Student: Which surface of the target does this binder cover? The target is a DinB family protein from Flavobacteriaceae, and the binder is a minibinder of 65 residues.
Target sequence: MIKETITANFQQLKDILYQLSDEQLSRKLPVLNYSTIGMHIRHIIEFYCCLMESRTTGRVDYDSRKRDIELETRSRKCIAVLDDILDFIATNSQDFPINLKADYSLKKEDPIILSTTFYRELLYNIEHTVHHMAIIKIGIGELNDAAIRIDENFGVAVSTIRNKTICAQ
Starting binder: GAEAFAEIIRTAGPDETAKQIQEKLAKEYERQQKELEKNGTEQEKWDAKDAFLDALALVHVEPGQ

Tutor: It covers a patch built mostly from helices, with a few loops at the edge. One side is rich in positive charge: the target's Arg42, Arg65 and Arg67, with acidic Asp63, Glu46 and Glu72 nearby. The middle holds Met39 and several histidines, His40, His43, His128, His131 and His132. Further along it turns greasy, with Ala134, Ile135 and Ile138, while Asn33 sits in a loop.

Most of the binder's contacts come from its third helix. Trp46, Asp47, Lys49 and Asp50 face the charged side, Leu53, Asp54 and Ala57 the histidines, and His60 the isoleucines. Ala26, on helix 2, and Leu56 meet Asn33. The structures and the outcomes are all computed, not measured: each effect comes from comparing how a structure prediction model rates the interfaces.

Student: The first candidate carries one mutation on helix 3, Asp50 to Tyr. How does it fare?

Tutor: It is predicted to be very harmful, so the starting design stays the reference. Asp50 forms salt bridges with the target's Arg42, Arg65 and Arg67 and also lies against His43. With Tyr50 the model gives no pose it trusts, so the new contacts can't be read. A likely reason is charge: Tyr has no negative charge to offer three arginines.

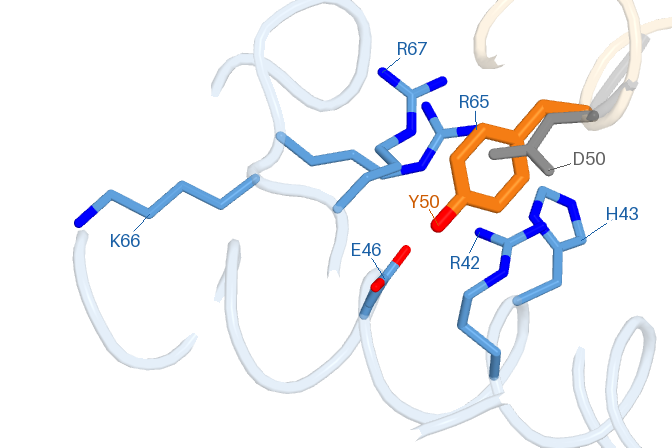
Asp50 to Tyr, with the old side chain in gray, the new one in orange and the target's Arg42, His43, Glu46, Arg65, Lys66 and Arg67 in blue, laid onto the earlier design's pose. Here and below, any dashes link polar atoms that lie close in one sampled model; the description keeps to bonds found in a majority of the models.

Student: Next is Leu53 to Ala, one turn further along the same helix. What does the smaller side chain do?

Tutor: This mutation is expected to hurt badly, and the reference is unchanged. Leu53 sits against the target's Met39 and His40. Ala53 makes only slight contact with His40 and His132, and the neighbouring Asp54 loses its hydrogen bond to His128. Ala is probably too small to fill the space that Leu occupies.

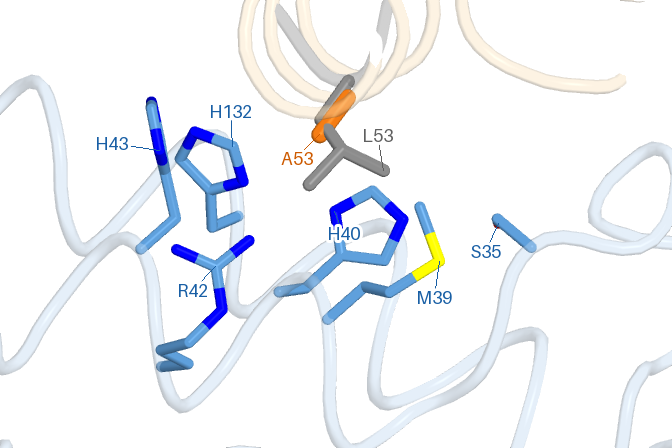
Leu53 to Ala, near the target's Ser35, Met39, His40, Arg42, His43 and His132.

Student: The following candidate combines four mutations: Glu23 to Gly and Ala26 to Met on helix 2, with Asp50 to Phe and Leu56 to Asp on helix 3.

Tutor: Together they are predicted to be very harmful, and the reference stays. In the reference, Ala26 and Leu56 both rest against the target's Asn33, Glu23 grazes it, and Asp50 holds the three arginines. No trustworthy pose comes back for the new version. Phe50, like Tyr50, lacks the negative charge, which may be part of the problem, but the blame can't be divided among four changes.

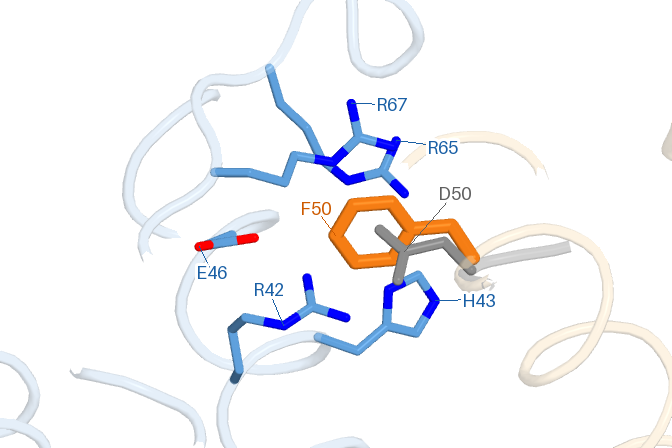
Asp50 to Phe, laid onto the earlier design's pose, near the target's Arg42, His43, Glu46, Arg65 and Arg67.

Student: What about Glu62 to Asp, near the end of helix 3?

Tutor: It is predicted to be harmless, with no real change, so it isn't carried forward. Glu62 only brushes the target's His131, and Asp62 has no lasting contact at all. Both are acidic, and there was little contact to lose.

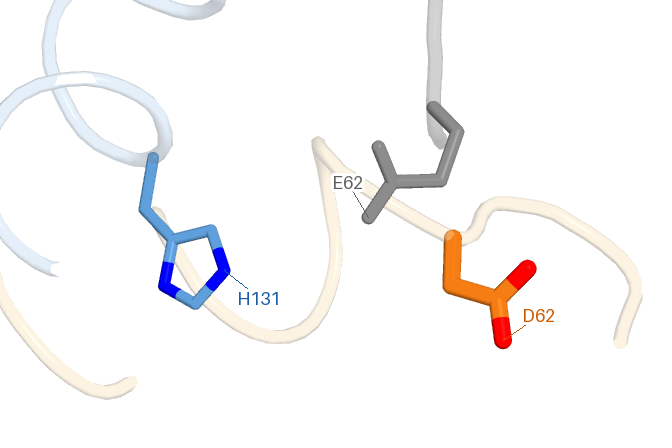
Glu62 to Asp, near the target's His131.

Student: Now Trp46 to Tyr, which swaps one aromatic residue for another.

Tutor: The model expects this to hurt a great deal, and the reference holds. Trp46 lies against the target's Arg42, Arg67 and Ile69. The Tyr46 version has no reliable pose, so its contacts are unknown. Tyr is aromatic too, so the loss may come from its smaller size.

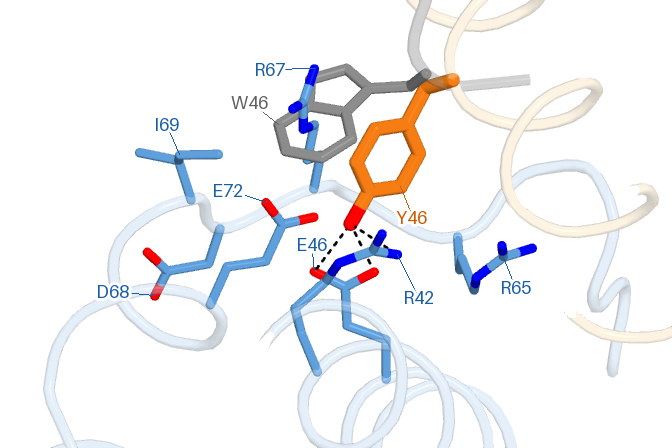
Trp46 to Tyr, near the target's Arg42, Glu46, Arg65, Arg67, Asp68, Ile69 and Glu72.

Student: And Gln43 to Lys, at the start of helix 3?

Tutor: This one is predicted to be helpful, and it becomes the new reference. Gln43 has only light contact with the target's Asp63 and Arg67, whereas Lys43 forms a hydrogen bond to the backbone of Asp63. A positive side chain plausibly suits a spot beside an acidic residue.

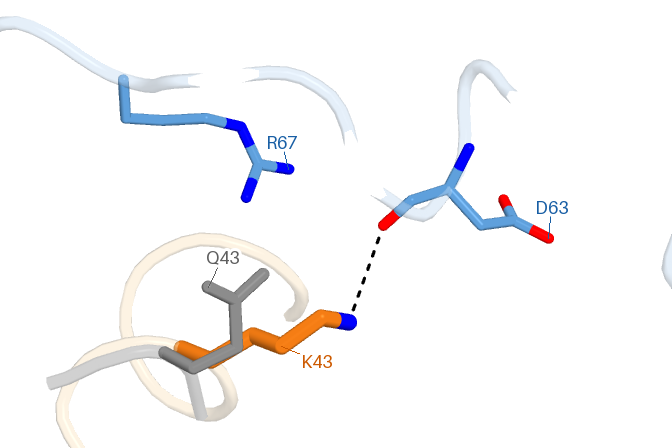
Gln43 to Lys, near the target's Asp63 and Arg67.

Student: With Lys43 in place, the next candidate changes Gln22 to Arg on helix 2.

Tutor: No difference worth noting is predicted, and the reference keeps Gln22. Both side chains just graze the target's Asn33. The added charge seems to find no partner there.

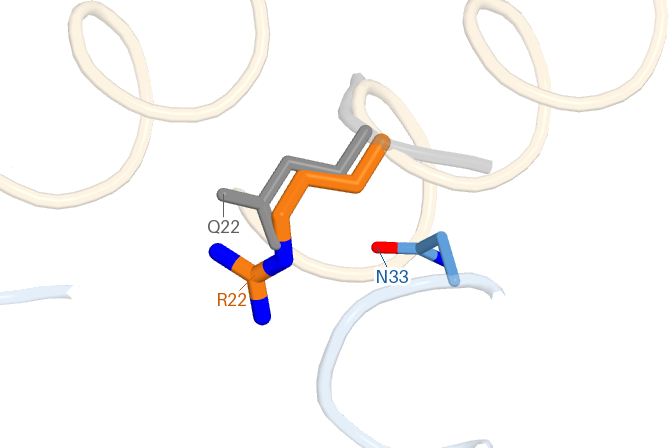
Gln22 to Arg, near the target's Asn33.

Student: Position 62 comes up again, this time as Glu62 to Ala.

Tutor: It is predicted to be harmless, and again it isn't adopted. In the current reference Glu62 has no steady contact with the target, and neither does Ala62. Removing the charge probably costs little because nothing on the target depends on it.

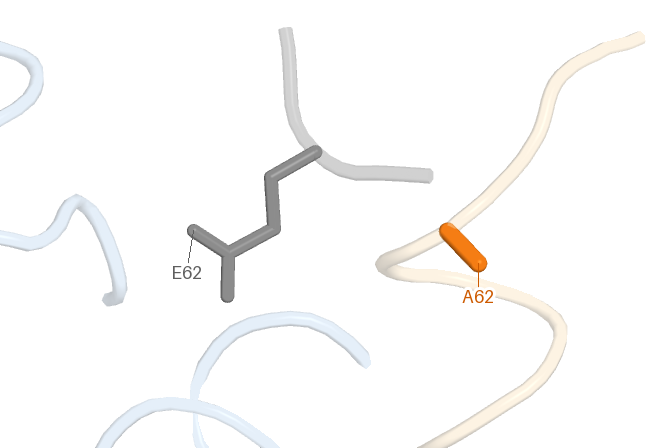
Glu62 to Ala, with the old binder laid onto the new pose and no target residue close enough to be drawn.

Student: His60 to Asn sits on the side of helix 3 that faces the isoleucines. What happens there?

Tutor: The mutation is predicted to help, and Asn60 joins Lys43 in the reference. His60 rests against the target's Ile135, while Asn60 lightly touches Ala134, Ile135 and Ile138. Those contacts look weaker, not stronger, so they don't explain the gain. Perhaps a smaller side chain simply fits this spot more easily.

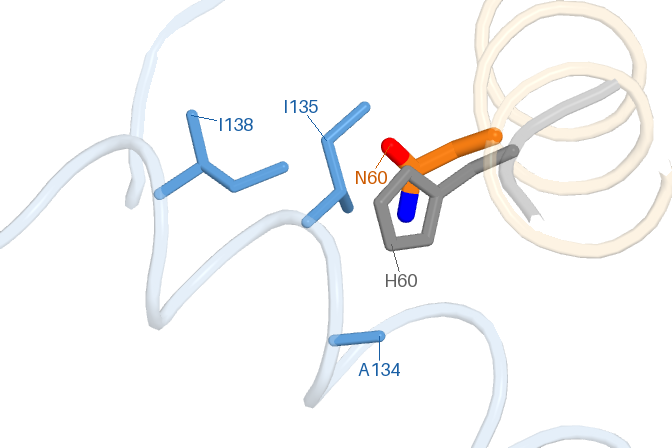
His60 to Asn, near the target's Ala134, Ile135 and Ile138.

Student: Next door, Val61 to Leu makes a greasy side chain slightly larger.

Tutor: The prediction is essentially level, so Val61 stays in the reference. Val61 lies against the target's His131, and Leu61 shows no lasting contact in its place. That the outcome barely moves suggests this contact contributes little.

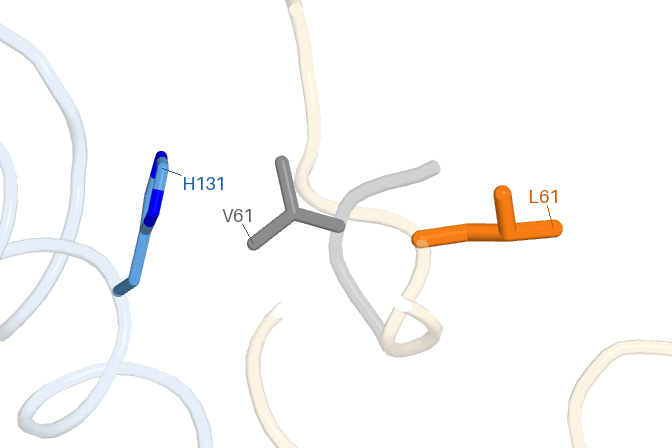
Val61 to Leu, near the target's His131.

Student: Another group of four: Ala2 to Ser on helix 1, Gln22 to Met and Glu23 to Lys on helix 2, and Asp47 to Gly on helix 3.

Tutor: The set is predicted to be very harmful, and the reference is kept. Position 2 is free of the target before and after, and positions 22 and 23 go on brushing Asn33. The visible change is at 47, where Asp47's salt bridge with the target's Arg67 shrinks to a faint touch from Gly47. Lys43 also loses its hydrogen bond to Asp63. The lost charge at 47 is a reasonable suspect, though the group doesn't isolate it.

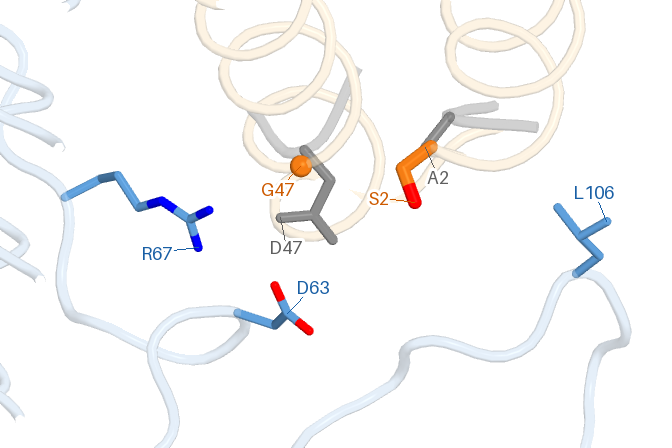
Asp47 to Gly and Ala2 to Ser, near the target's Asp63, Arg67 and Leu106.

Student: Then a single change at the very first residue, Gly1 to Ser.

Tutor: It is expected to do nothing noticeable, and it isn't carried forward. Neither residue has steady contact with the target, so there is little here for a small side chain to alter.

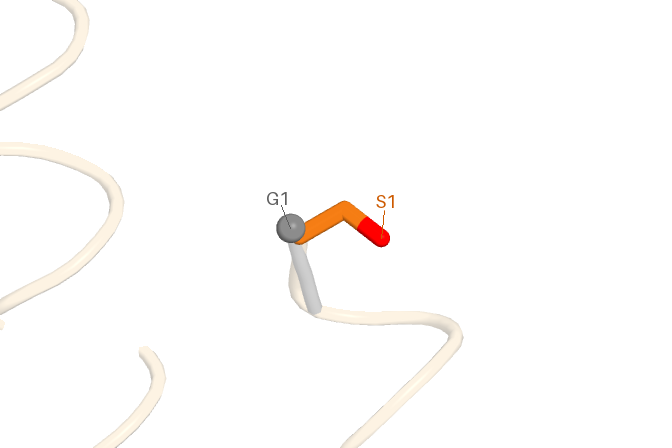
Gly1 to Ser, with no target residue close enough to be drawn.

Student: The next candidate changes four positions along helix 3: Lys49 to Met, Asp54 to Glu, Ala57 to Leu and Asn60 to Lys.

Tutor: It is predicted to be very harmful, so the reference stands. Met49 still covers the target's Met39 but gives up Lys49's salt bridge with Glu72. Glu54 keeps hydrogen bonds to His43 and His128 but loses the one to His132. Leu57 adds Ile135 to the His131 and His132 contacts, and Leu53 gains His43. Lys60 only skims His131, and Lys43 drops its bond to Asp63. The lost polar contacts may outweigh the added greasy ones, but no single mutation can be blamed.

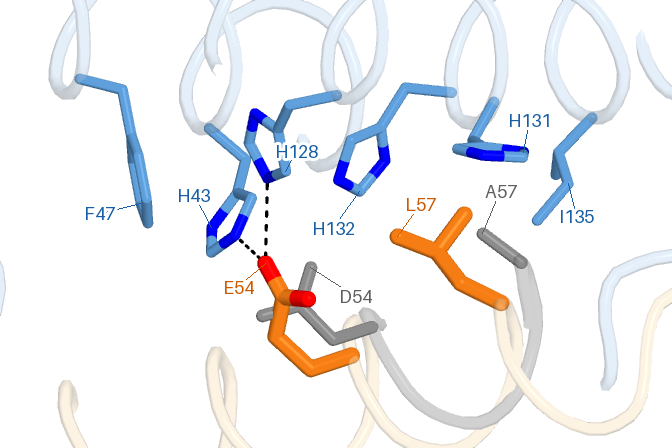
Asp54 to Glu and Ala57 to Leu, near the target's His43, Phe47, His128, His131, His132 and Ile135.

Student: Here is another set: Ala2 to Gly on helix 1, with Asp47 to Ser, Phe52 to Leu and Leu56 to Phe on helix 3.

Tutor: The computed effect is very harmful, and nothing is carried over. The binder shifts on the target. Ser47 only lightly meets Asp63 and Arg67, where Asp47 makes a salt bridge with Arg67, and Lys43's bond to Asp63 goes too. Phe56 still rests against Asn33, while Leu52 loses Phe52's slight touch there. Ser, like Gly, lacks the charge at 47, which may matter, but the mutations came together.

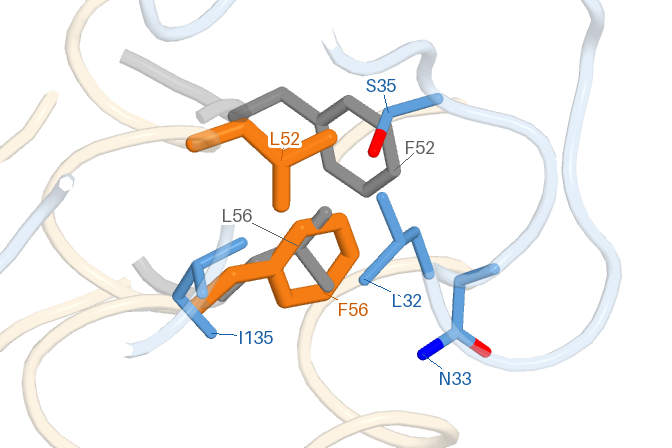
Leu56 to Phe and Phe52 to Leu, near the target's Leu32, Asn33, Ser35 and Ile135.

Student: Now Gly1 to Ser and Val61 to Leu return, joined by Glu62 to Leu and Pro63 to Phe.

Tutor: As a group they are predicted to be helpful, and all four enter the reference. The contacts don't explain why. Leu61 lies against the target's His131 just as Val61 does, and positions 1, 62 and 63 have no steady contact before or after. Ser1 and Leu61 each made no real difference alone, so the gain may involve Leu62, Phe63 or the combination. The predictions don't separate these.

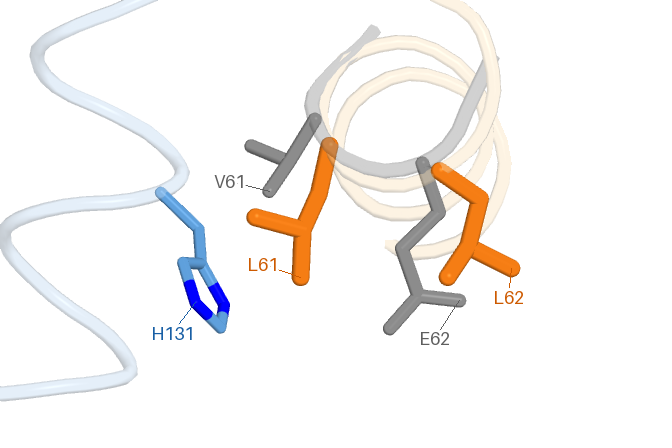
Val61 to Leu and Glu62 to Leu, near the target's His131.

Student: Back to position 60, with Asn60 to Arg.

Tutor: This is predicted to be harmful, plainly though not drastically, and Asn60 remains. Asn60 rests against the target's Ile135, and Arg60 reaches both Ile135 and Ile138. More contact doesn't bring a better result here, perhaps because a charged side chain is poorly matched to greasy neighbours.

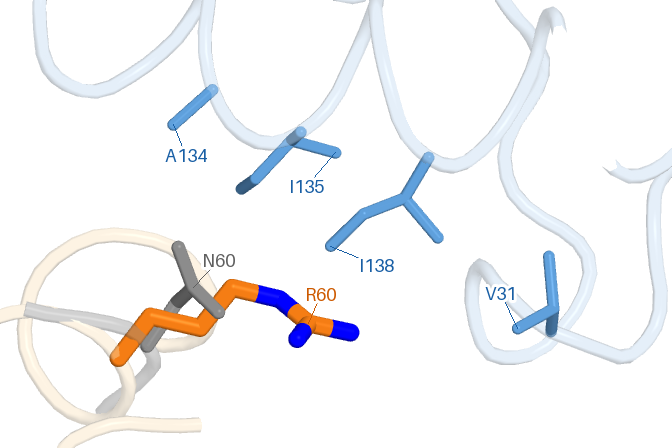
Asn60 to Arg, near the target's Val31, Ala134, Ile135 and Ile138.

Student: What does Glu3 to Asp do on helix 1?

Tutor: It is predicted to be harmless, and the reference keeps Glu3. Glu3 sits against the target's Leu106, while the shorter Asp3 only grazes it. Asp50 also loses some contact with Arg65. The charge is the same, and this edge contact appears to count for little.

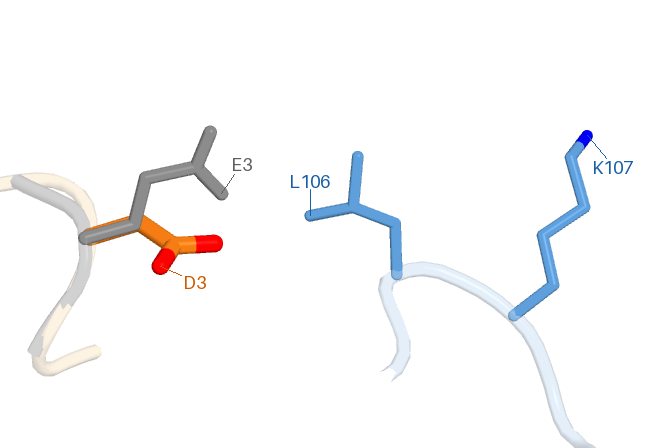
Glu3 to Asp, near the target's Leu106 and Lys107.

Student: And Glu23 to Gln, on helix 2?

Tutor: No meaningful change is expected, so Glu23 stays. Both side chains lightly touch the target's Asn33, and losing the negative charge seems to make no difference there.

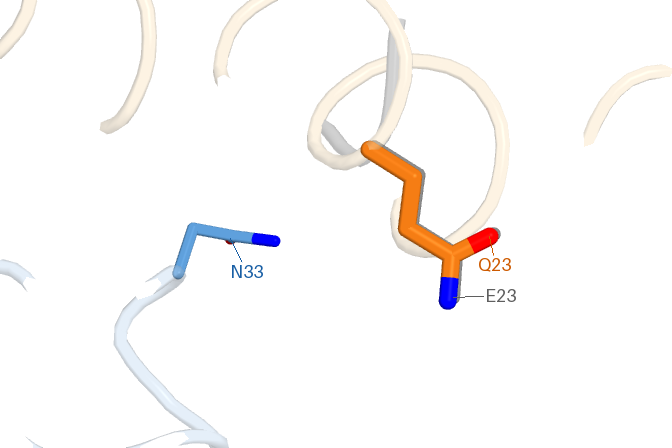
Glu23 to Gln, near the target's Asn33.

Student: Where does that leave the best design?

Tutor: It is the reference as it now stands, with Ser1, Lys43, Asn60, Leu61, Leu62 and Phe63 replacing the original residues. It is predicted to be far better than the start, with a confidently modelled interface. Whether it binds in reality is unknown.
Final binder: SAEAFAEIIRTAGPDETAKQIQEKLAKEYERQQKELEKNGTEKEKWDAKDAFLDALALVNLLFGQ

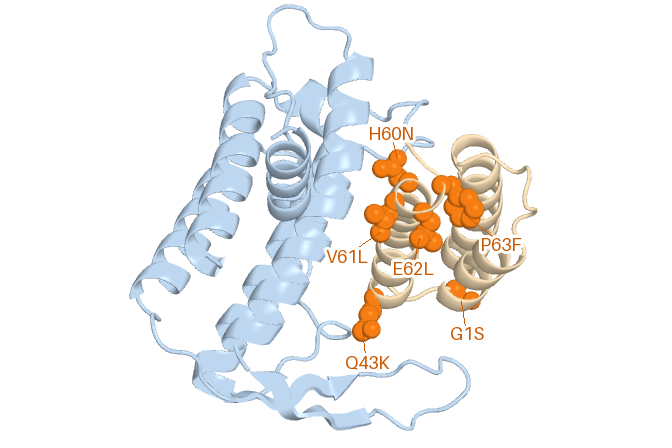
The whole final complex, with the target in pale blue, the binder in pale orange and the side chains that differ from the start as orange spheres.

Student: So what does this target want from a binder?

Tutor: The predictions favor a negative charge facing the target's arginines. Asp50 is the clearest case: Tyr there is very harmful alone, and Phe fails within a group. Asp47 probably matters for the same reason, though Gly and Ser were tried only in groups. Beside them, the predictions favor a large aromatic at 46, where Tyr doesn't replace Trp, and a positive residue at 43, near Asp63.

In the middle, position 53 needs a greasy side chain bigger than Ala to cover Met39 and His40. Asp54 hydrogen-bonds to the histidines and Lys49 pairs with Glu72, so keeping both is sensible, but they were changed only together. The same caution applies to Ala26 and Leu56, which meet Asn33.

At 60, near the isoleucines, small and uncharged Asn is favored over His, and Arg is worse. Lys appeared there only in a failing group. The rim is forgiving: single changes at 1, 3, 22, 23, 61 and 62 make little difference, although a group including Leu62 and Phe63 helps for reasons the contacts don't show.

What to avoid, then, is removing the acids that face the arginines, shrinking Trp46 or Leu53, or placing Arg at 60. Nor should a longer list of contacts be taken as a better interface: Arg60 gains one and is still predicted to do worse.